The target was a predicted endonuclease containing a URI domain, from Bacteroidota.

Target sequence: MCYCYILYSESLDKYYIGHSCESLQERLRKHLSNHKGFTSKAKDWIIIYFENFNSKIEAYKREREIKAWKSKSKIQKLIGEINQIEHPDL

Starting nanobody, numbered sequentially along its chain: QVQLQESGGGLVQPGGSLRLSCAASGFDFEIYFMYWVRQAPEKGLEWVSTILPPPLRTYYKDSVKGRFTVSRDNAKNTLYLQMNSLKPEDAAQYYCAAGPNYSYSGAAYRGQGTQVTVSS

Structure prediction before any mutation:
């Protein structure tokens, strides 16, 4: 089982898109312990969205597709609006 | 095969407490967003609570904040809802649900529900 996933940082108000064929909890733990790269800029990253895939190739293809949007608003549409925390449709 | 099985519903008096459980199997429970939603006979489906995968952030509908507590035990693949200070308006069929997103509208799985009745 492989995944395309999106992280969100409230402190940065930014998204990170990745793929993994390992557990997403292990992947998140590595992001939070990372000393380099984009995700090292915050410690409040959470998994906010994922998609399942049968292969790494398909998960990577989806990651590149989402990254190619270069659009925060399209990402927000994909995962639902991020709003005040009274409803999970943030 | 995915299963979500709720339990712990019943009849309580106003001000009483119940603890709902949801036993999950057939999917990677620890990475899923888990939800409690409810439905009264004359109302649509209403979101109640969400708990994220670790770091286990929790969110509540305003009308249940301070009275309800959602939790999960990833080692047991079980979701819980502790309901205190129950009111007649809390009476509903309660469902647990699971999805890939913090929004319950994208939930992939939902159980059959457990009935909560609050006598006035």
């Amino acid at each position: 089982m492989c995944y395309c996933y999106i992280l969100y940082s409230e402190s940065l108000d930014k998204y990170y898109i990745g793929h993994s064929c390992e557990s997403l909890q292990e992947r998140l733990r590595k992001h939070l312990s990372n000393h380099k790269g984009f995700t090292s800029k915050a410690k409040d990253w959470i998994i906010i969205y994922f998609e399942n895939f049968n292969s790494k190739i398909e998960a990577y293809k989806r990651e590149r597709e989402i990254k190619a949007w270069k659009s925060k608003s399209k990402i927000q549409k994909l995962i639902g609006e991020i709003n005040q925390i009274e409803h999970p449709d943030l | 095969q995915v299963q979500l099985q709720e339990s712990g519903g019943g009849l309580v008096q106003p001000g009483g407490s119940l603890r709902l459980s949801c036993a999950a199997s057939g999917f990677d429970f620890e990475i899923y967003f888990m939800y409690w939603v409810r439905q009264a006979p004359e109302k649509g489906l209403e979101w109640v609570s969400t708990i994220l995968p670790p770091p286990l952030r929790t969110y509540y509908k305003d009308s249940v904040k301070g009275r309800f507590t959602v939790s999960r035990d990833n080692a047991k693949n079980t979701l819980y809802l502790q309901m205190n200070s129950l009111k007649p308006e809390d009476a509903a069929q309660y469902y647990c649900a699971a999805g890939p997103n913090y929004s319950y509208s994208g939930a992939a799985y939902r159980g059959q529900g457990t009935q909560v009745t609050v006598s006035s």

All structures were predicted, and every change in binding was computed from them rather than measured.

Trial 1 made Asp28Glu/Ile31Phe in the binder's CDR1. The starting design could not be placed reliably on the target, so neither old residue had contacts to assign. Predicted affinity fell, and the start remained the working design. The variant, with a longer acid and an aromatic ring, had no dependable placement either, which left the loss without a structural explanation.

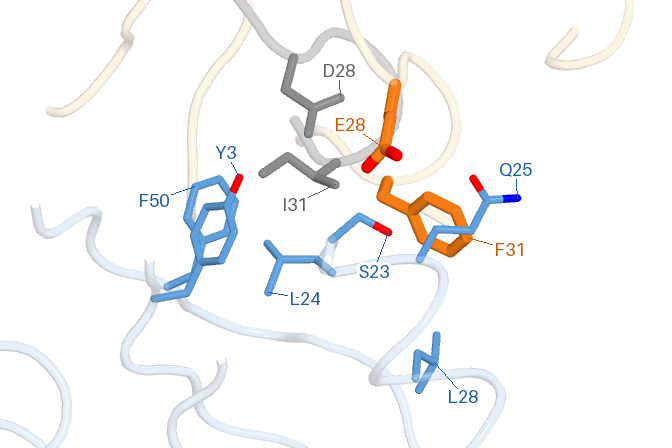
Asp28Glu/Ile31Phe near target Tyr3, Leu24, Gln25 and Phe50, with old side chains in gray, new ones in orange and target residues in blue. These views use one predicted model apiece and draw its polar contacts as dashes; the text follows the consensus of the predictions, so the two can differ.

Trial 2 paired Thr50Val/Tyr102Glu, in CDR2 and CDR3, again with no known partners for the old residues. The pair was computed to be unfavorable and was dropped. The binding mode stayed uncertain, so the cost could not be traced to either the lost hydroxyl at binder position 50 or the new charge at 102.

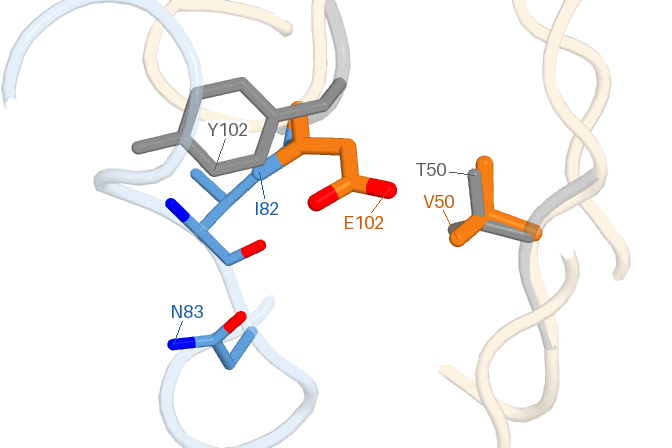
Thr50Val/Tyr102Glu with target Ile82 and Asn83, the old binder superimposed on the new pose.

Trial 3 introduced Pro54Phe/Asn101Gly in the same loops, where the original contacts were likewise undefined. Predicted affinity rose, and this became the working design. The nanobody now had a credible placement, with Phe54 against target Leu24, Gln25 and Ile47, and Gly101 just grazing target Ile48 and Tyr49. The ring may have anchored CDR2 on a largely nonpolar patch where a helix met a strand, while glycine may have let CDR3 lie close to that strand. Their contributions were not separated.

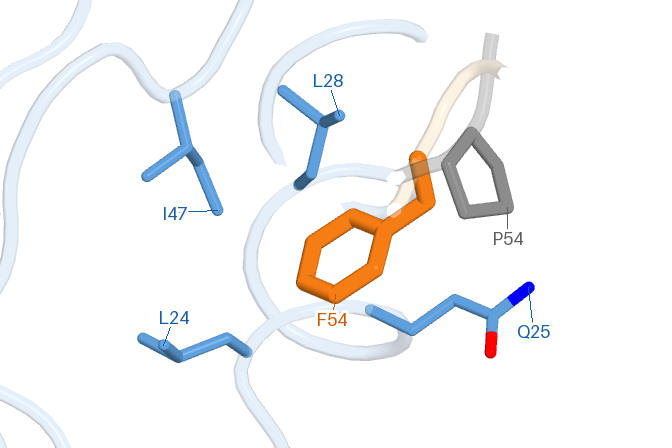
Pro54Phe with target Leu24, Gln25, Leu28 and Ile47.

Trial 4 tested Phe54Val/Tyr102Trp. Phe54 had rested on target Leu24, Gln25 and Ile47, while Tyr102 had lain against target Ile48 and shared a backbone hydrogen bond with it. The computed effect was unfavorable, and neither substitution was kept. Val54 met target Gln25, Leu28 and Ile47, bonding to the Ile47 backbone, but lost Leu24. Trp102 kept the Ile48 interactions and reached target Ile85, and binder Phe33 gained target Tyr49. Despite these additions, valine may have filled its patch less well, or tryptophan may have been too bulky.

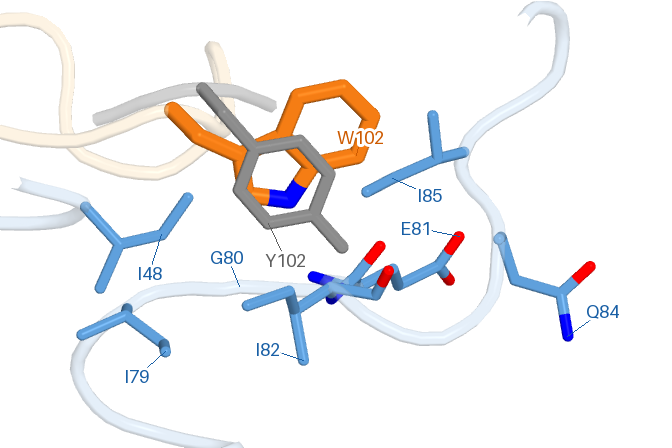
Tyr102Trp with target Ile48, Ile79, Gln84 and Ile85 among the residues drawn.

Trial 5 made Tyr102Ile alone, replacing the CDR3 ring that lay on target Ile48. The substitution was computed to be favorable and was carried forward. Ile102 preserved both the packing and the backbone hydrogen bond with Ile48, and added target Leu90. A compact, branched hydrocarbon probably fitted between these aliphatic side chains better than a ring with a polar tip.

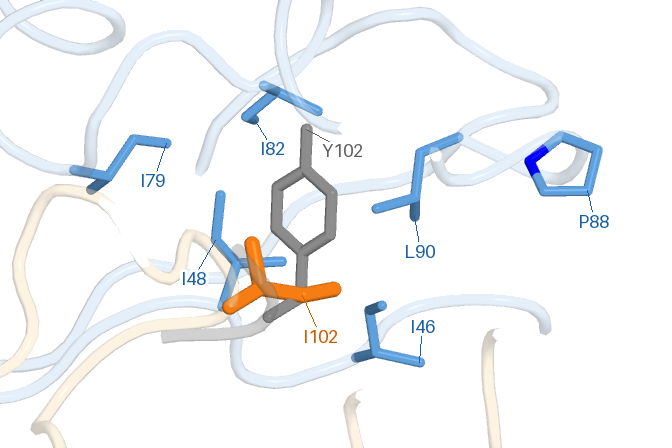
Tyr102Ile with target Ile48, Ile79, Pro88 and Leu90.

Trial 6 was Leu52Phe, at a CDR2 residue that had only brushed target Ile46. Modelled affinity fell, so leucine stayed. Phe52 made fuller contact with Ile46, and binder Arg57 now leaned on that residue too. The contacts did not explain the loss, although a rigid ring could have been awkward to accommodate within the loop.

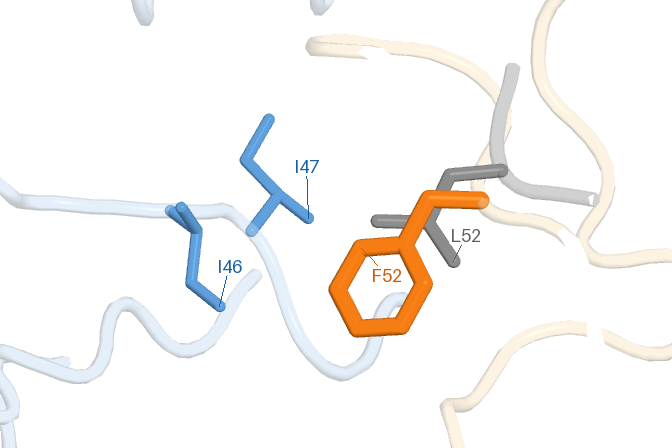
Leu52Phe beside target Ile46 and Ile47.

Trial 7 combined Arg57Gln/Tyr59Val in CDR2. Arg57 had made marginal contact with target Ile46, whereas Tyr59 had lain across His87, Asp89 and Leu90 in the target's C-terminal loop. Predicted affinity fell, and the working design was unchanged. Gln57 remained just as peripheral, Val59 held no lasting contact, and framework Trp47 of the binder lost target His87. Valine was plausibly too short to support this loop, though removal of the arginine's charge could also have mattered.

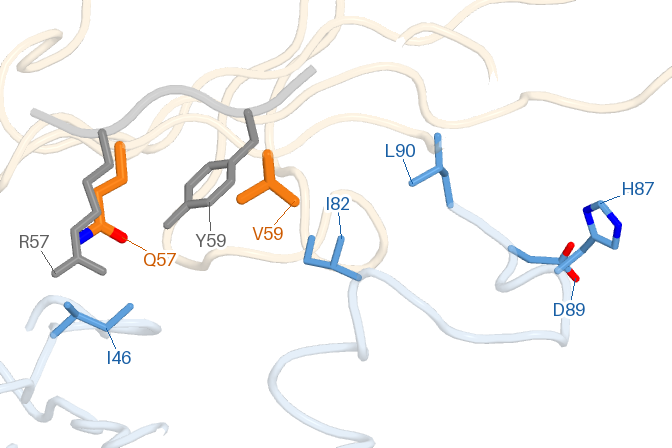
Arg57Gln/Tyr59Val with target Ile46, His87, Asp89 and Leu90.

Trial 8 replaced two CDR2 aromatics through Phe54Ser/Tyr59His. In the working design, Phe54 covered target Leu24, Gln25, Leu28 and Ile47, and Tyr59 covered target His87, Asp89 and Leu90. The pair was computed to be strongly unfavorable and was discarded. The nanobody no longer had a reliable position on the target. Smaller, more polar side chains may have weakened two separate footholds at once, but the share of each was unknown.

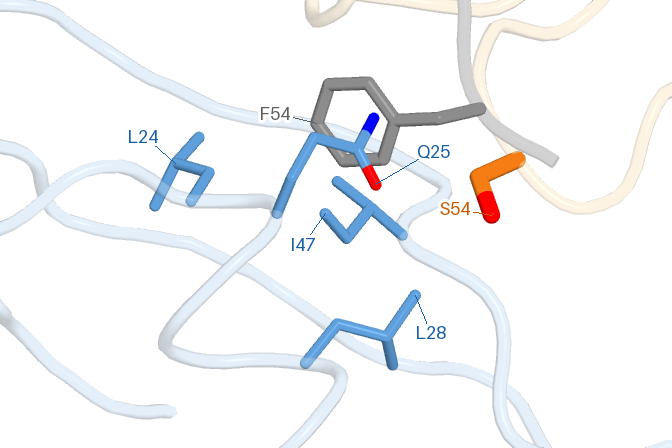
Phe54Ser with target Leu24, Gln25, Leu28 and Ile47.

Trial 9 made Pro100Gln in CDR3, where proline had packed against target Phe50 and formed a backbone hydrogen bond with it. Predicted affinity rose, and Gln100 entered the working design. It retained both interactions and added a hydrogen bond to target Asn52, while binder Tyr32 lost its own bond to that residue. The flexible amide may have been the better partner for Asn52.

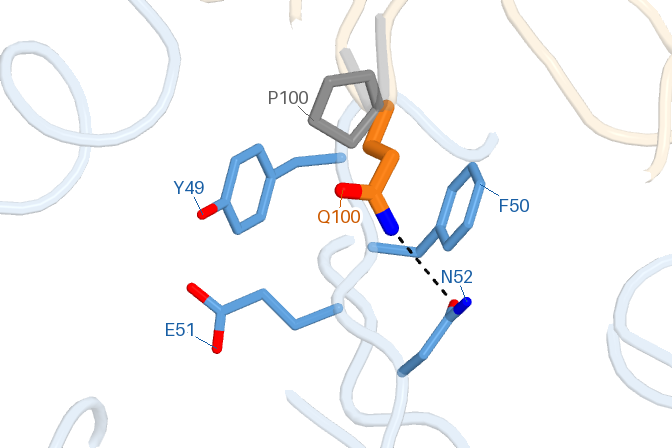
Pro100Gln with target Tyr49, Phe50, Glu51 and Asn52.

Trial 10 applied Gln100Pro/Ser103Phe in CDR3. Gln100 had engaged target Phe50 and Asn52, and Ser103 had only skimmed target Ile79, Gly80 and Glu81. The combination was computed to be favorable, and both substitutions were kept. Pro100 held on to Phe50 but gave up the Asn52 bond. Phe103 settled among target Ile79, Gly80, Glu81, Gln84, His87, Pro88 and Leu90. Because restoring proline simply undid the previous gain, the improvement pointed to Phe103, whose ring probably filled a hollow along the target's C-terminal loop that serine had left open.

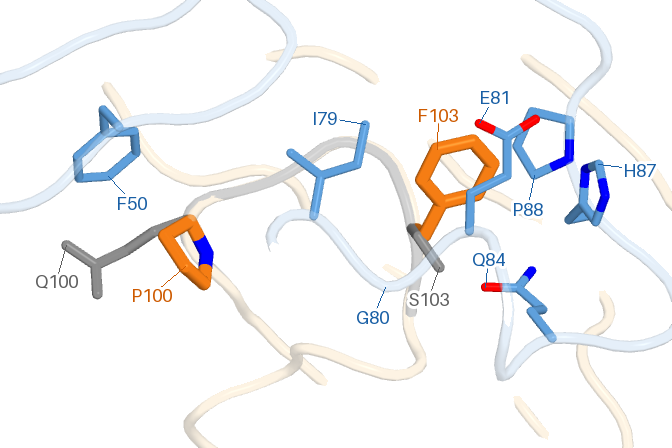
Gln100Pro/Ser103Phe with target Phe50, Ile79, Gln84, His87 and Pro88.

Trial 11 tested Phe33Leu/Pro100Ile. Phe33, in CDR1, had spanned target Ile48 and Phe50, and Pro100 had also rested on Phe50. Predicted affinity fell sharply, and the pair was set aside. Leu33 kept Phe50 but lost Ile48, while Ile100 preserved the Phe50 interactions and added target Tyr49. Elsewhere, binder Leu52 gained packing on target Ile46, and binder Phe54 lost target Leu28. Poorer coverage of the strand by leucine, or a shift caused by isoleucine, could have been responsible.

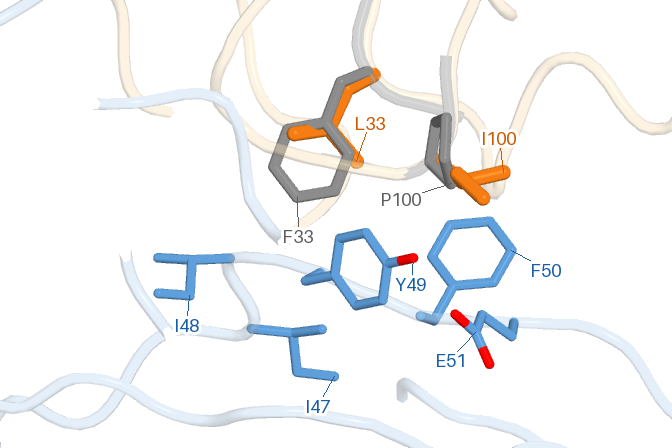
Phe33Leu/Pro100Ile along target Ile47 to Glu51.

Trial 12 put Leu52Arg at the CDR2 position that lightly touched target Ile46. Computed affinity was essentially unchanged, and the working design kept leucine. Arg52 lay against Ile46, but binder Pro55 lost that same residue and binder Phe33 lost target Phe50. The gain and the losses may have cancelled.

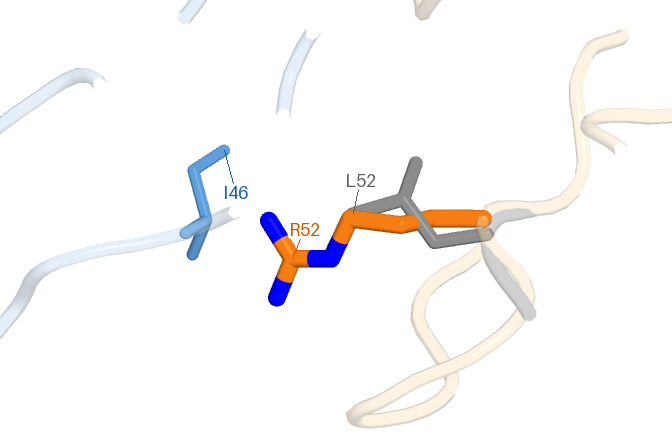
Leu52Arg beside target Ile46.

Trial 13 made Leu52Met/Pro100Leu, changing the binder residues at the edge of target Ile46 and against target Phe50. The result was computed to be unfavorable and was not retained. Met52 took up contact with Ile46 as binder Pro55 lost it, and Leu100 reproduced proline's packing and backbone bond with Phe50. With no new partner gained, the loss of proline's rigidity may have told, though methionine could not be excluded as the cause.

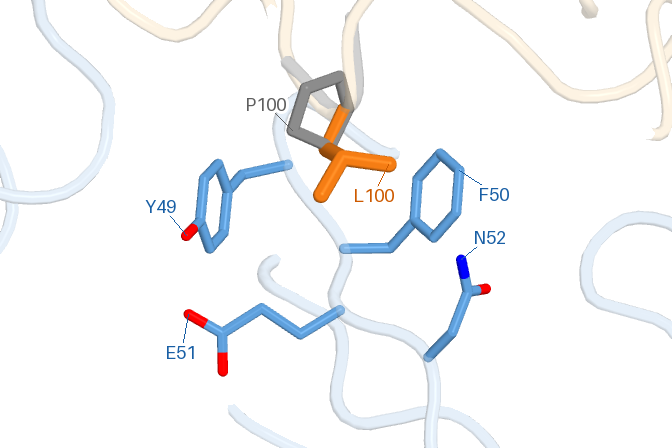
Pro100Leu with target Tyr49, Phe50, Glu51 and Asn52.

Trial 14 added a side chain through Gly101Leu, where CDR3 had passed lightly over target Ile48 and Tyr49. Predicted affinity fell, and glycine stayed. Leu101 packed against target Tyr49 and Ile79, so a shortage of contact was not the evident problem. The loop may have needed glycine's small size or backbone freedom between binder residues 100 and 102, both hydrogen-bonded to the target strand.

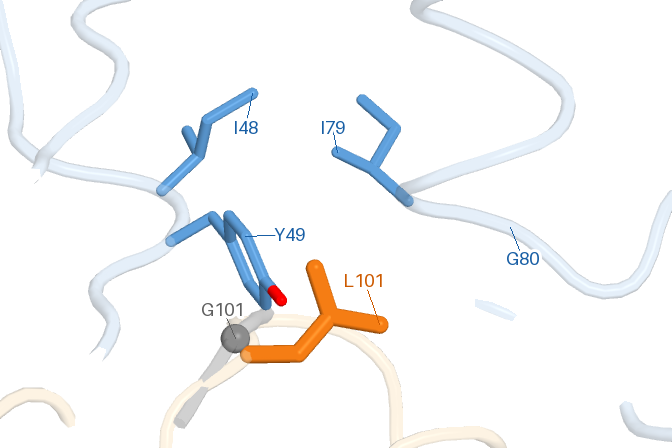
Gly101Leu with target Ile48, Tyr49, Ile79 and Gly80.

Trial 15 tried Pro100Trp alone, again replacing the proline that lay on target Phe50 and bonded to its backbone. This was computed to be strongly unfavorable, and proline was retained. Trp100 showed the same interactions, so the contacts did not account for the drop. Since glutamine had been favorable here, proline itself seemed dispensable, and the large, stiff indole more likely fitted poorly.

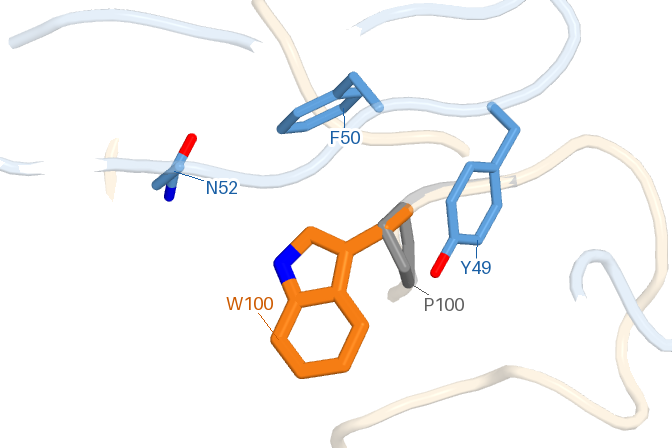
Pro100Trp with target Tyr49, Phe50 and Asn52.

Trial 16 combined Phe33Tyr/Tyr104His. Phe33 had covered target Ile48 and Phe50, while Tyr104 in CDR3 had lain against target Gln84 and bonded to it through its own backbone. Modelled affinity fell steeply, leaving the working design as it was. Those contacts all persisted, and new hydrogen bonds joined Tyr33 to the backbone of target Ile47 and His104 to Gln84. Burying a hydroxyl may have cost more in lost hydration than its bond repaid, but the smaller ring at 104 could equally have contributed.

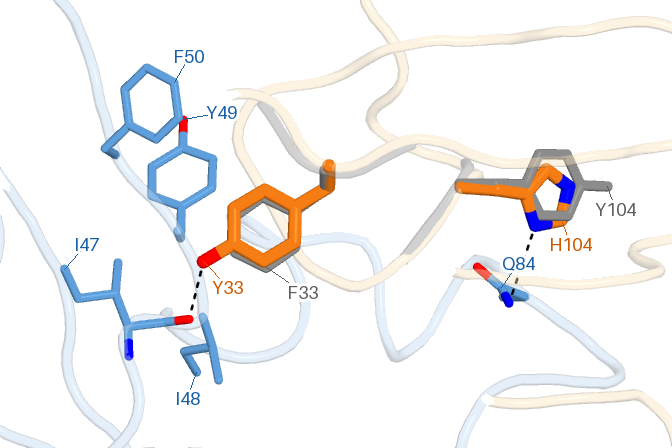
Phe33Tyr/Tyr104His with target Ile47, Ile48, Phe50 and Gln84.

Trial 17 enlarged the CDR1 ring over target Ile48 and Phe50 through Phe33Trp. There was a large fall in predicted affinity, and phenylalanine stayed. Trp33 kept both partners and also reached target Ile47, so the contacts alone gave no reason. Together with the paired leucine and tyrosine trials, the result suggested a site closely matched to the size and nonpolar character of phenylalanine.

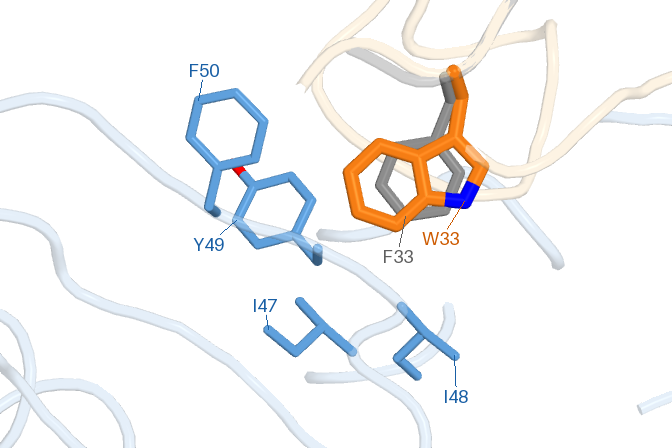
Phe33Trp with target Ile47, Ile48, Tyr49 and Phe50.

Trial 18 made Ile31Thr in CDR1, where isoleucine had touched target Tyr3 and Phe50. The substitution was computed to be about neutral and was not adopted. Thr31 kept Phe50 and lost Tyr3, which implied that the Tyr3 contact contributed little.

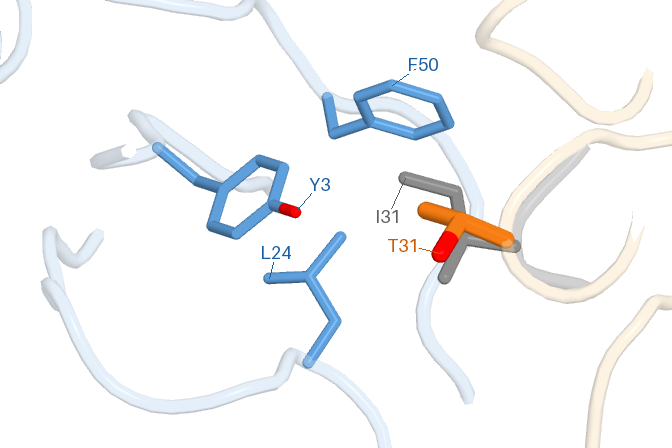
Ile31Thr with target Tyr3, Leu24 and Phe50.

The best design overall was the one from trial 10, which differed from the start by Pro54Phe/Asn101Gly/Tyr102Ile/Ser103Phe. Its predicted affinity was far above that of the start, and its interface was modelled with confidence.

Final sequence: QVQLQESGGGLVQPGGSLRLSCAASGFDFEIYFMYWVRQAPEKGLEWVSTILPFPLRTYYKDSVKGRFTVSRDNAKNTLYLQMNSLKPEDAAQYYCAAGPGIFYSGAAYRGQGTQVTVSS

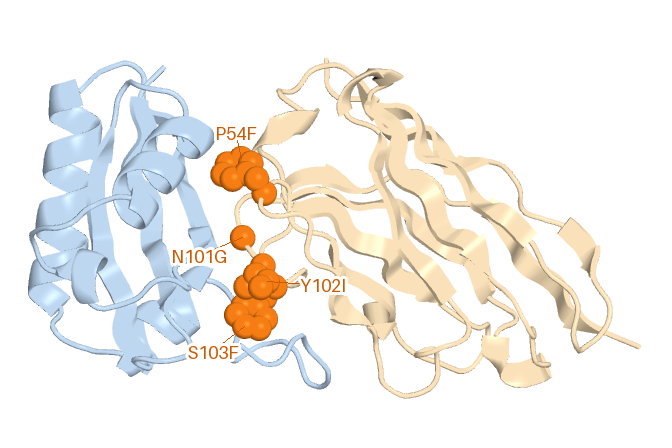
The whole final complex, with the target in pale blue, the binder in pale orange and the side chains that differ from the start as orange spheres.

Taken together, the predictions favored a binder that covered the target's Ile46 to Phe50 strand with closely fitting nonpolar residues and placed an aromatic ring on each neighboring surface. Binder Phe54 served the patch around target Leu24, Leu28 and Ile47, and binder Phe103 served the stretch from target Ile79 to Leu90. Along the strand, the preferred binder residues were phenylalanine at 33, glycine at 101, a branched aliphatic at 102, and proline or glutamine at 100, with backbone hydrogen bonds to target Ile48 and Phe50. Glutamine outranked proline in their direct comparison but was never tested alongside Phe103. The target's C-terminal loop was further held by binder Trp47, Tyr59, Tyr104 and Ser105, and by a salt bridge from binder Lys61 to target Glu86, although none of these was varied alone.

The predictions disfavored extra bulk in the form of tryptophan at binder position 33 or 100, leucine at 101 and phenylalanine at 52, as well as every pair that shrank the aromatics at 54 or 59. Binder position 31 tolerated threonine and 52 tolerated arginine. Added contacts or hydrogen bonds often accompanied a fall in predicted affinity, so matching each side chain to the size and polarity of its site appeared to matter more than reaching additional target residues.